# Glycine cleavage system transcriptional repressor: a minibinder, change by change

The target is the bacterial glycine cleavage system transcriptional repressor.

Target sequence: MQHLVLTVIAPDQPGLVERVAQCIAAHGGNWLESRMSRMAGQFAGILRVAVPAEGYDELVEGLQGLADQGIRVLLAESGIEPSCNWKPIHLDLVGNDRPGIVRDITRLLAEHGVNLERLTTEVLPAPMSSEPLFHAEAVLAVPLTLPLEQLQQRLEALADDLMVELNFHSGE

Starting binder design: SPMSEEEMEEEIRWHLNAFAELFPHYSEEDRRIIIELVREIIAENEDNPVIVALGRSILAMMEEAMQ

In silico complex, binder last:
């Protein structure tokens, strides 16, 4: 058995899903997981199909032939599965050293599903001030599903409450 | 049953990220089809800053990957 990951794109039309399913069944395939929705005036989604190795080429040809009906089926390589990936975001923070800065920041990150990949902290003397400075540099693993603007707004609000300066920039 | 605006936004975000992950594994012709779909999603959701921001970020990555 081989697995196919398919992207289906078609104008919304009656019987769309039935036609894709019938094509799959007619070529010995089995419809497994799928997630489909209306997007941009079209019906689009991702579908996993299992098929015997000897039926693979015929199924692929049958699916591609659905283009005659306005149904585009795009193939990814066998064994590829989409996952929710993350991107690195760099955080730099400076302010007066106070208890709970790291705890409050890491709690906010956890509440938003953001993983802390790297953290370095230090307390520095401030030559022109009687209070020591807290400096932190962090690399955040931010899910691609989380808008960076939303995360930035929440971190800036927390930084204001902690009276720290925060700088925020995407990787590299 | 009808989806809430929040549920529709979540569906679009999930699919945009999935298209971005699958993108290197499509043929060149299929990559162009995905790019056009992403452009259409952005245009249809111009009132939603979350979708616009994510869609533009993903589109930039896709266009860079086309070399």
């Amino acid at each position: 058995m081989q697995h196919l990951v398919l992207t289906v794109i078609a104008p919304d039309q009656p019987g769309l899903v039935e036609r894709v399913a019938q094509c799959i069944a007619a070529h010995g395939g089995n419809w497994l997981e799928s997630r489909m929705s209306r997007m941009a005036g079209q019906f689009a989604g991702i579908l996993r199909v299992a098929v015997p190795a000897e039926g693979y080429d015929e199924l692929v040809e049958g699916l591609q032939g659905l283009a005659d009906q306005g149904i585009r089926v795009l193939l990814a390589e066998s064994g590829i599965e989409p996952s929710c990936n993350w991107k690195p975001i760099h955080l730099d923070l400076v302010g007066n050293d106070r208890p709970g800065i790291v705890r409050d920041i890491t709690r906010l990150l956890a509440e938003h599903g953001v993983n802390l990949e790297r953290l370095t902290t230090e307390v520095l003397p401030a030559p022109m001030s009687s209070e020591p400075l807290f400096h932190a540099e962090a690399v955040l693993a931010v899910p691609l599903t989380l808008p960076l603007e939303q995360l930035q707004q929440r971190l800036e609000a927390l930084a204001d409450d902690l009276m720290v300066e925060l700088n925020f920039h995407s990787g590299e | 049953s009808p989806m809430s605006e929040e549920e529709m936004e979540e569906e679009i975000r999930w699919h945009l990220n999935a298209f971005a992950e699958l993108f290197p594994h499509y043929s060149e012709e299929d990559r162009r089809i995905i790019i056009e779909l992403v452009r259409e999603i952005i245009a249809e959701n111009e009132d939603n800053p979350v979708i616009v921001a994510l869609g533009r970020s993903i589109l930039a990555m896709m266009e860079e990957a086309m070399q």

Nobody has measured binding here: every structure and every effect described below is computed by a structure prediction model.

## E11D/Y26H/D30L

How does the starting design, the first parent, respond when Glu11 in helix 1 is shortened to Asp, Tyr26 in the loop becomes His, and Asp30 in helix 2 becomes Leu?

Prediction: the effect is negative, and large. In the parent, binder Glu11 forms a salt bridge with target Arg35, Tyr26 hydrogen-bonds to Thr7 and covers Leu74, Leu75 and Ala76, and Asp30 rests on Leu74. The model finds no reliable placement for the candidate, so the blame cannot be divided among the three changes. The parent stays.

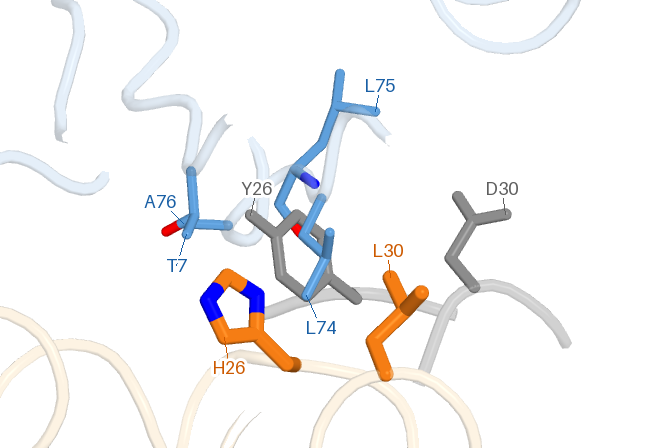
Y26H and D30L beside target Thr7, Leu74, Leu75 and Ala76, with the old side chains gray, the new ones orange and the target blue. Throughout, dashed lines are the polar contacts of just the one model drawn; a bond that most other predictions lack is treated as absent in the text.

## E10D/D30E/E40R

Two acids change length, Glu10 in helix 1 and Asp30 in helix 2, while Glu40 in helix 2 swaps its charge. Does the candidate beat the parent?

Prediction: it underperforms the parent in silico. Asp10 stays at the margin of target Arg35, as Glu10 was. Glu30 keeps Leu74 and adds a hydrogen bond to the backbone of Leu75. Arg40, however, loses Glu40's hydrogen bond to Gln42, which may be part of the cost. The parent is unchanged.

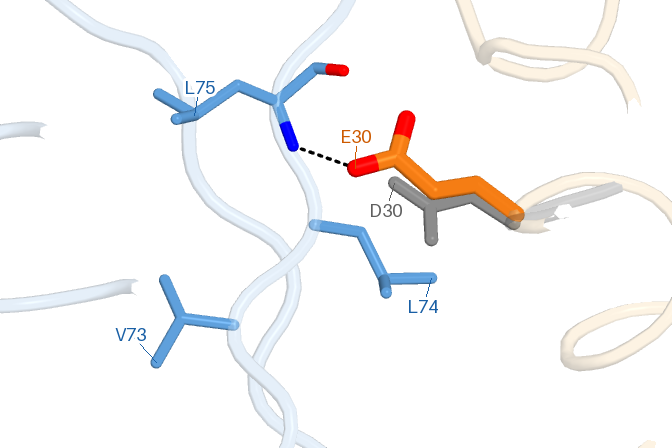
D30E near target Val73, Leu74 and Leu75, with the old binder laid onto the new pose.

## Y26D

What if loop residue Tyr26 alone becomes Asp?

Prediction: computed binding goes down. Tyr26 hydrogen-bonds to target Thr7 and lies against Leu74, Leu75 and Ala76; Asp26 keeps only slight contact with Leu75 and Ala76. A likely reason is that a small, charged side chain suits this mostly nonpolar patch poorly. With a single change, the loss belongs to position 26. The parent stays.

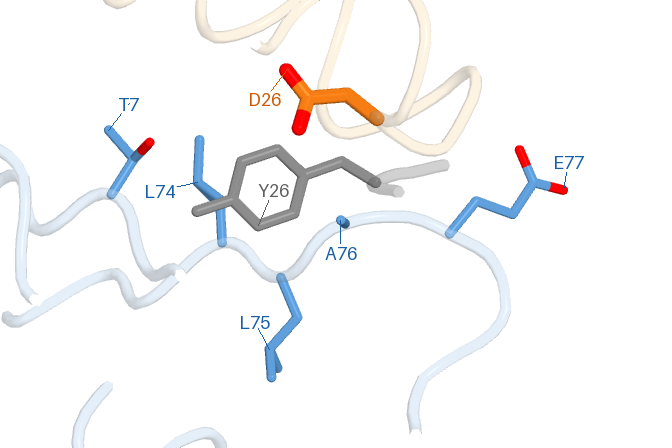
Y26D near target Thr7, Leu74, Leu75, Ala76 and Glu77.

## E10L/N17V/L22T

Three helix 1 positions change together: Glu10 to Leu, Asn17 to Val and Leu22 to Thr. Is the more nonpolar start of the helix worth the more polar end?

Prediction: the candidate is inferior by the score. Leu10 gains contact with target Glu117, and Val17, like Asn17, has no lasting contact. Thr22 has only a light hold on Val5 and Ile46, where Leu22 sat firmly. The binder also shifts, costing Trp14 its contact with Ile46 and Phe19 its contact with Thr7. The smaller, more polar Thr22 may contribute, but nothing isolates it. The parent stays.

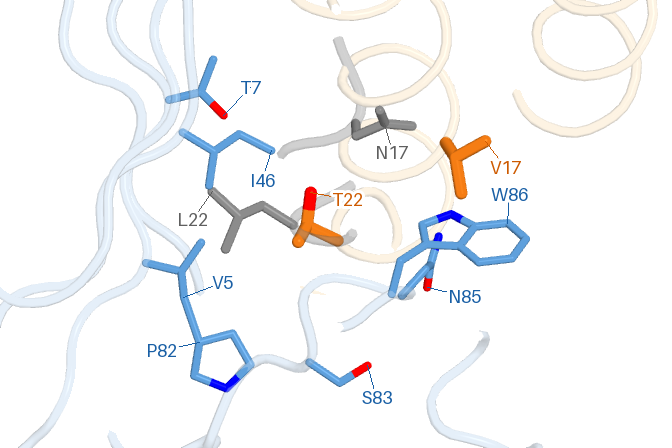
N17V and L22T, with target Val5, Thr7, Ile46, Pro82, Ser83, Asn85 and Trp86 drawn.

## S4E/H15L/N17E

Ser4, before helix 1, and Asn17, within it, both become Glu, while His15 in helix 1 becomes Leu. Which way does binding move?

Prediction: predicted binding is reduced. Positions 4 and 17 make no lasting contact before or after. His15 hydrogen-bonds to the backbone of target Arg35 and touches Arg35, Met36 and Met39; Leu15 reaches only Met39 and Ala44. Glu11 also loses its salt bridge with Arg35. Leu15 cannot replace the polar link, a plausible part of the loss. The parent stays.

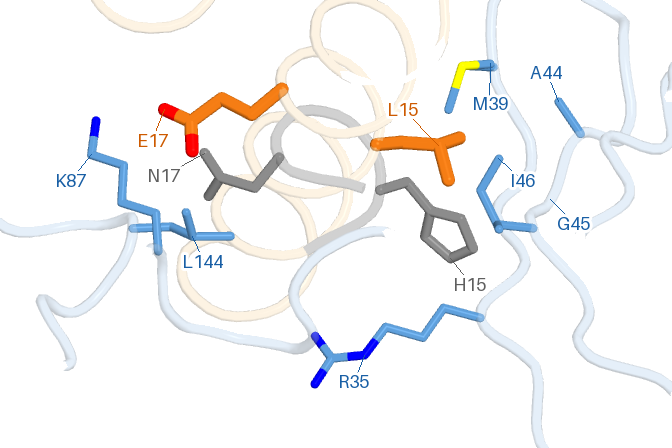
H15L and N17E, with target Arg35, Met39, Ala44, Gly45, Ile46, Lys87 and Leu144 drawn.

## E11P/H25S/D30N

Can the parent take Pro for Glu11 in helix 1, Ser for His25 in the loop and Asn for Asp30 in helix 2?

Prediction: the effect is negative. Ser25 still touches target Ala76 and Ile80, and its backbone now hydrogen-bonds with the backbone of Glu77. Asn30 still rests on Leu74. Pro11 gives up the salt bridge with Arg35, since it carries no charge, and that may matter most. The binder moves as well, and Ile12 leaves Met39. The parent stays.

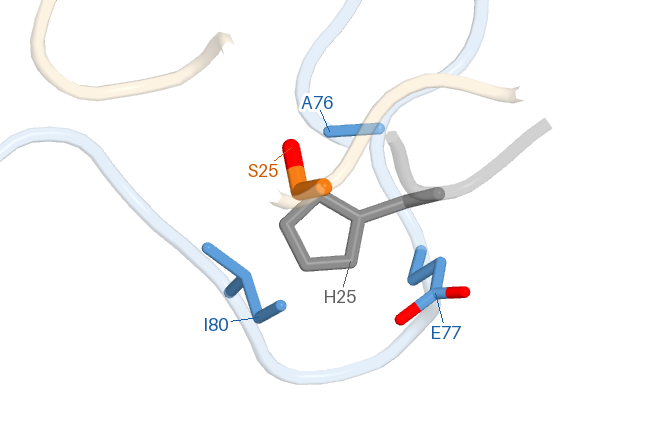
H25S near target Ala76, Glu77 and Ile80.

## L54M

Does exchanging Leu54 for Met, in helix 3, alter anything?

Prediction: predicted binding is unchanged. Neither side chain makes a lasting contact with the target, so a swap between two nonpolar residues here plausibly has little to act on. The parent stays as it was.

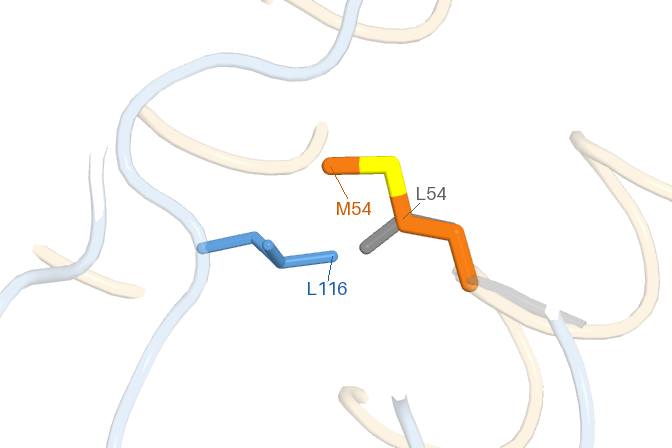
L54M, with target Leu116 drawn and the old binder laid onto the new pose.

## A18S

Ala18 lies in helix 1, at the edge of target Ile46. What does a small polar group do there?

Prediction: the score barely moves. Ser18 has the same marginal contact with Ile46 as Ala18. The two are close in size, which probably explains the tolerance. The change is not carried forward.

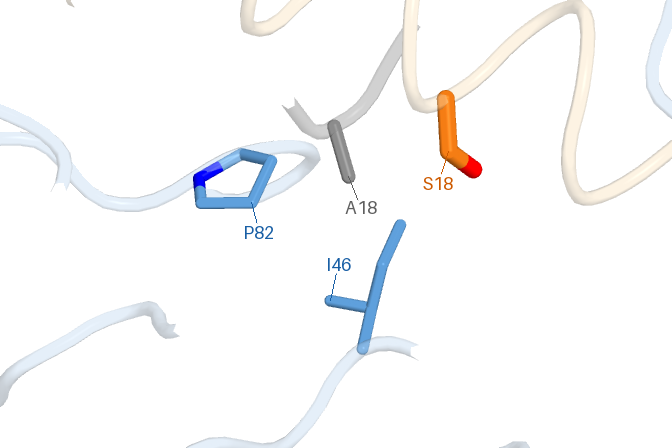
A18S near target Ile46 and Pro82.

## H15W

Would a large aromatic side chain, Trp, serve helix 1 better than His15?

Prediction: the candidate underperforms in silico. His15 holds the backbone of target Arg35 through a hydrogen bond and touches Arg35, Met36 and Met39. With Trp15 the model settles on no dependable pose. Sheer size may be the difficulty, though the contacts cannot confirm it. The parent stays.

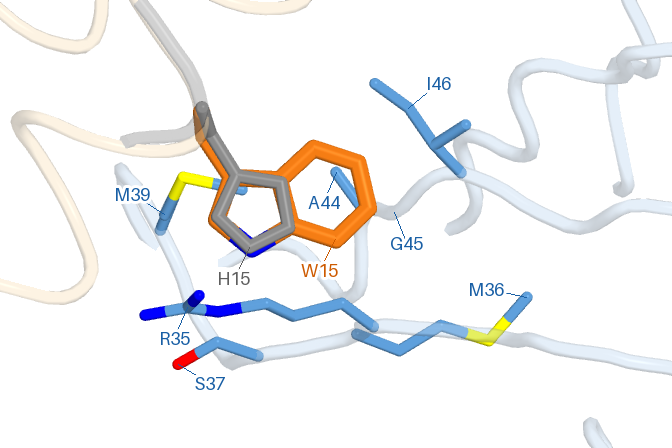
H15W laid onto the earlier design's pose, with target Arg35, Met36, Ser37, Met39, Ala44, Gly45 and Ile46 drawn.

## L37F

Leu37 in helix 2 sits against target Ile9. What does Phe do in its place?

Prediction: the candidate outperforms the parent. Phe37 keeps Ile9 and also reaches Met39, Gln42 and Ala44. His15 gains Gly45, and Asp30 gains a hydrogen bond to the backbone of Leu75. The larger aromatic ring probably covers more of this largely nonpolar surface. L37F is carried forward in the new parent.

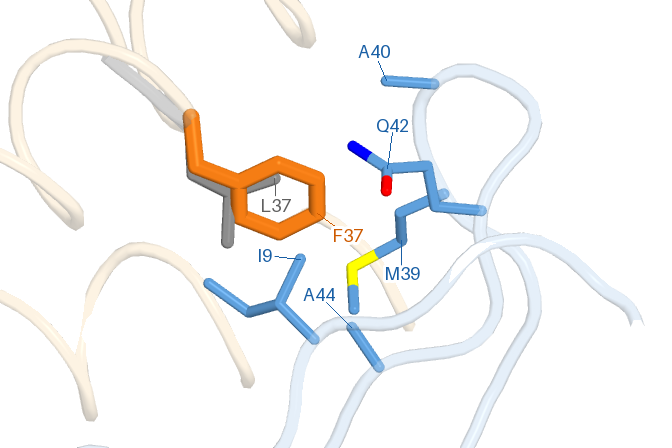
L37F near target Ile9, Met39, Ala40, Gln42 and Ala44, with the old binder laid onto the new pose.

## E11W/H15Y/A53W

Three aromatics arrive at once: Trp11 and Tyr15 in helix 1, and Trp53 in helix 3. Do they add up?

Prediction: computed binding goes down by a large margin. New contacts do appear: Trp11 on target Met36, Tyr15 on Ile46, Trp53 on Thr106 and Leu116. Yet Glu11's salt bridge with Arg35 is gone, Ile12 leaves Met39, and Asp30 drops its hydrogen bond. Lost charge pairing may contribute, but the contacts do not fully explain so large a fall. The parent stays.

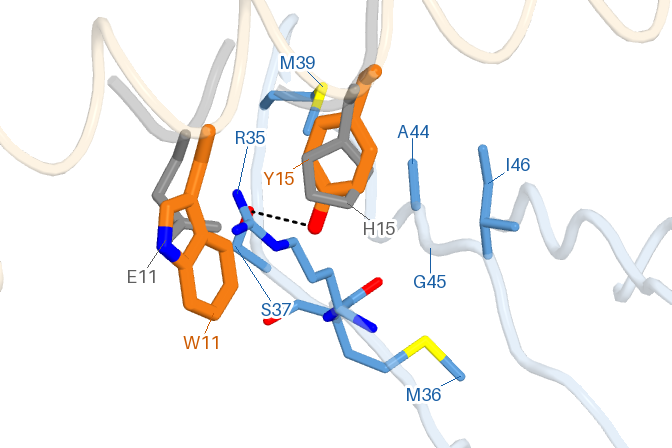
E11W and H15Y near target Arg35, Met36, Ser37, Met39, Ala44, Gly45 and Ile46.

## I12S/E21Y/F37I

What follows when Ile12 becomes Ser and Glu21 becomes Tyr in helix 1, and Phe37 becomes Ile in helix 2?

Prediction: the candidate is far inferior by the score, and its pose is unreliable. In the parent, Ile12 meets target Met39, Glu21 touches Pro82 and hydrogen-bonds to the backbone of Ser83, and Phe37 spans Ile9, Met39, Gln42 and Ala44. Losing nonpolar bulk at 12 and the ring at 37 may both hurt, but the changes cannot be separated. The parent stays.

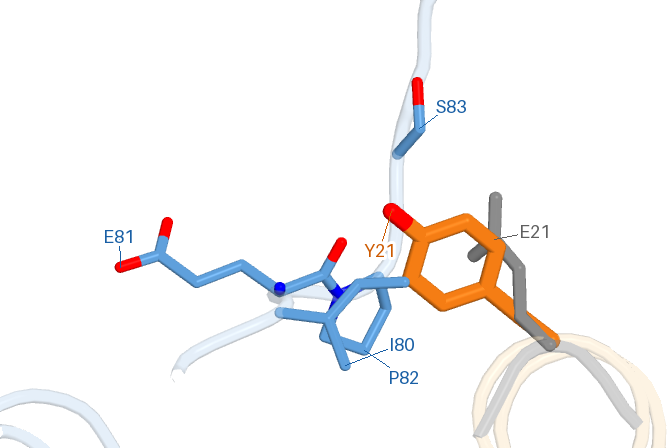
E21Y laid onto the earlier design's pose, near target Ile80, Glu81, Pro82 and Ser83.

## R13M

Arg13 in helix 1 pairs with target Glu117. Can uncharged Met stand in?

Prediction: no real difference. The salt bridge with Glu117 disappears, and Met13 rests on Leu116 instead. One kind of contact plausibly offsets the other. The parent keeps Arg13.

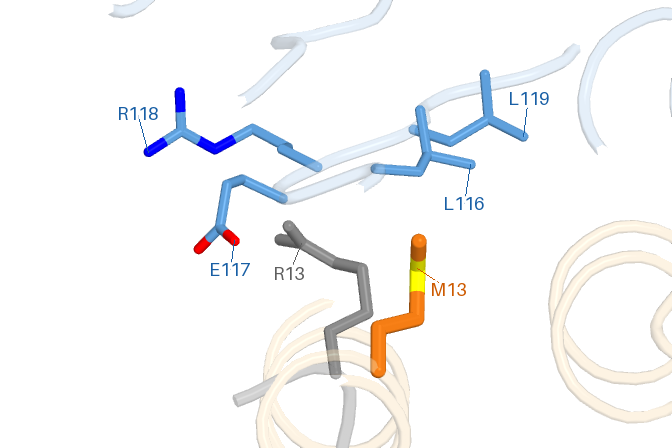
R13M near target Leu116, Glu117, Arg118 and Leu119.

## E11N/F37S/E40Q

Glu11 in helix 1 and Glu40 in helix 2 become their uncharged amides' neighbors, Asn and Gln, while Phe37 in helix 2 becomes Ser. How does the parent cope?

Prediction: the effect is strongly negative, with no trustworthy pose. At stake are Glu11's salt bridge with target Arg35, Phe37's broad nonpolar contact and Glu40's hydrogen bond to Gln42. Small, polar Ser37 is a poor substitute for an aromatic ring, a probable but unisolated factor. The parent stays.

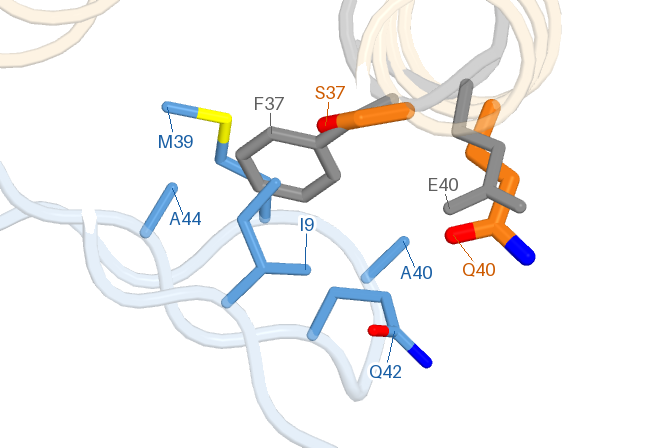
F37S and E40Q near target Ile9, Met39, Ala40, Gln42 and Ala44.

## A18V/F37Y/I41R

Ala18 in helix 1 grows to Val; in helix 2, Phe37 gains a hydroxyl as Tyr and Ile41 becomes Arg. Is there room for all three?

Prediction: predicted binding is greatly reduced, and the pose is again uncertain. Ile41 lies on target Met39 in the parent, and a charged Arg probably fits that nonpolar contact badly. Val18 and Tyr37 may share the cost; nothing separates them. The parent stays.

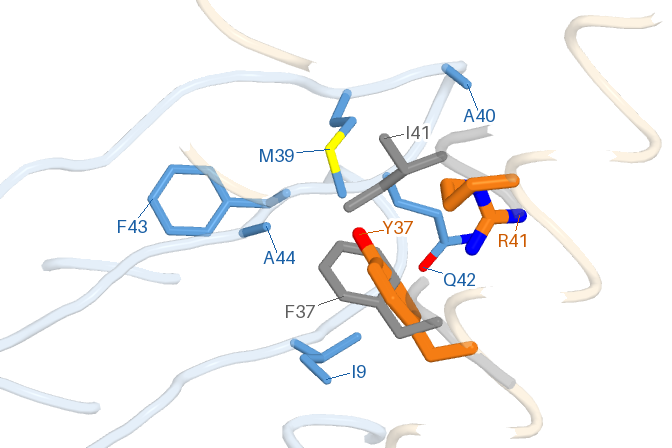
F37Y and I41R near target Ile9, Met39, Ala40, Gln42, Phe43 and Ala44.

## F19W

Phe19 in helix 1 touches target Thr7 and Ile46. What does the larger Trp bring?

Prediction: computed binding goes up. Trp19 keeps both neighbors, adds Met39 and hydrogen-bonds to Thr7, while His15 gains Ile46. The likely advantage is a broader aromatic surface that can also form a polar link. F19W joins L37F in the new parent.

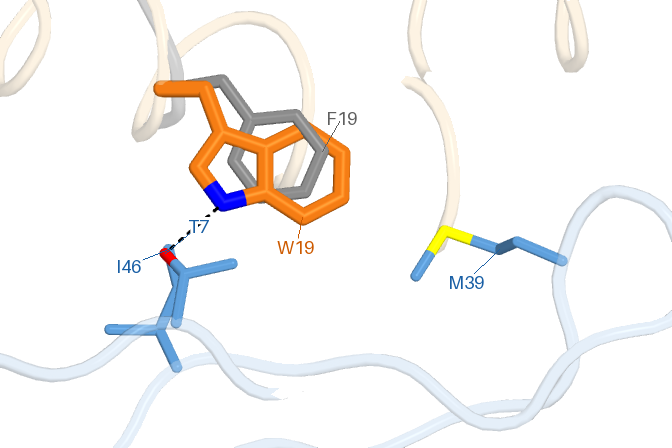
F19W near target Thr7, Met39 and Ile46, with the old binder laid onto the new pose.

## E10R

Glu10 in helix 1 lies at the fringe of target Arg35. Does reversing its charge matter?

Prediction: predicted binding is essentially unchanged. Arg10 ends up close to Arg35, a pairing of like charges that would be expected to hurt. The contacts do not explain why it costs nothing. The parent keeps Glu10.

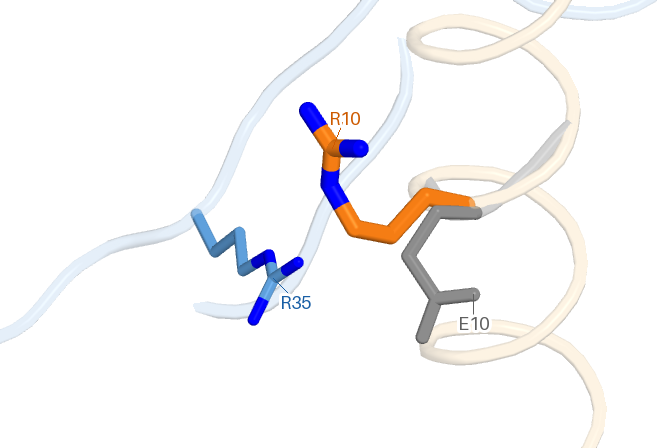
E10R near target Arg35, with the old binder laid onto the new pose.

## M8Q/H15F/Y26M

In helix 1, Met8 becomes Gln and His15 becomes Phe; in the loop, Tyr26 becomes Met. Does the trio help?

Prediction: the candidate is superior by the score. Phe15 gives up His15's hydrogen bond but spreads over target Arg35, Met36, Ser37, Met39, Ala44, Gly45 and Ile46. Met26 touches Thr7 and Leu75 only lightly, and Gln8 has no lasting contact. Ile12's contact with Met39 and Glu40's hydrogen bond also go. Phe15's wider nonpolar contact is a plausible source of the gain, though the changes were not tested apart. All three are carried forward.

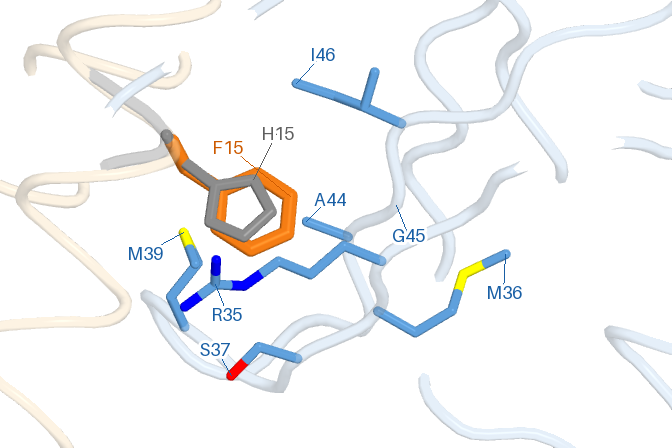
H15F near target Arg35, Met36, Ser37, Met39, Ala44, Gly45 and Ile46, with the old binder laid onto the new pose.

## R13M/E21R/E44D

Met returns at position 13, now beside Arg for Glu21 in helix 1 and Asp for Glu44 in helix 2. How does it do in this parent?

Prediction: the candidate outperforms the parent. Arg13 no longer had a lasting contact, whereas Met13 rests on target Leu116, a sensible nonpolar match. Arg21 only grazes Asn115, and Asp44 keeps Ala40 but loses a hydrogen bond to its backbone. Elsewhere, Ser57 gains a hydrogen bond to the backbone of Arg107. The credit remains shared. All three changes are carried forward.

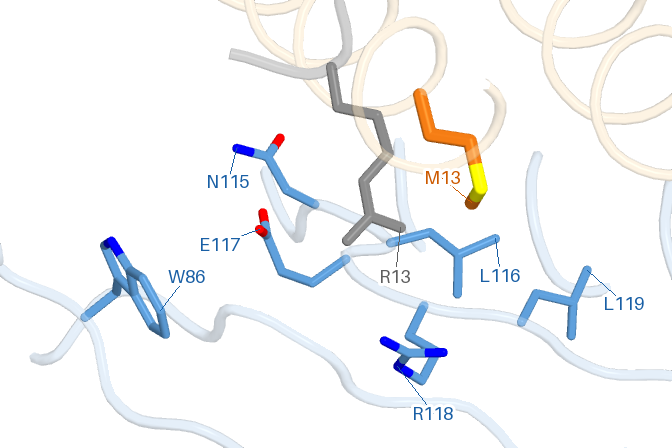
R13M near target Trp86, Asn115, Leu116, Glu117, Arg118 and Leu119.

## The best design

This last candidate is the overall best, and is predicted to be far better than the start. It carries M8Q/R13M/H15F/F19W/E21R/Y26M/L37F/E44D.

Final design: SPMSEEEQEEEIMWFLNAWARLFPHMSEEDRRIIIEFVREIIADNEDNPVIVALGRSILAMMEEAMQ

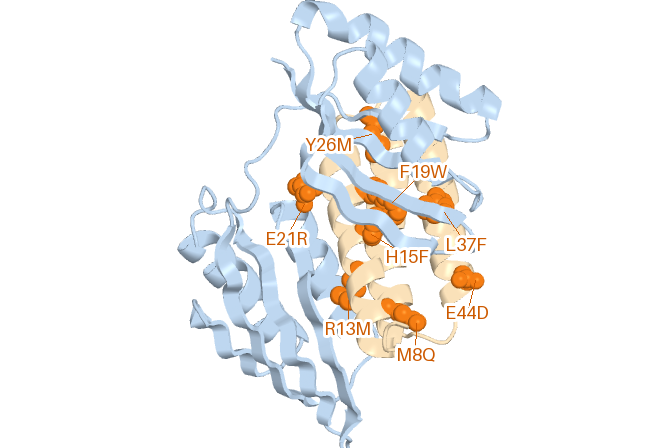
The whole final complex, target pale blue and binder pale orange, with the side chains that differ from the start as orange spheres.

## What this target wants from a binder

The predictions favor aromatic side chains from helices 1 and 2 over the target's nonpolar surface around Ile9, Met39, Ala44 and Ile46. The clearest evidence is at positions 37 and 19, where Phe over Leu and Trp over Phe each help alone. At 37, Ile, Ser and Tyr appear only in candidates with large predicted losses, always with other changes.

Position 15 shows that bigger is not always better: Trp alone lowers the score, while Phe belongs to a favorable trio. Position 26 should avoid Asp; Met is acceptable in that same trio, so Tyr is not essential.

Glu11 is best left opposite target Arg35. Asp, Pro, Trp and Asn all accompany losses there, though never alone. Asp30, near Leu74 and the backbone of Leu75, deserves similar caution. Nonpolar residues at 12, 22 and 41 look worth keeping, since the polar or charged replacements all sit in losing candidates.

Other positions are more forgiving. Ser18, Met54 and Arg10 each leave the prediction unchanged, as does Met13 in an earlier parent, though Met13 later joins a favorable set. Overall, the predictions favor filling the nonpolar surface with well-fitted rings, keeping the acid that faces Arg35, and avoiding small polar or charged groups where the target offers mainly nonpolar contact.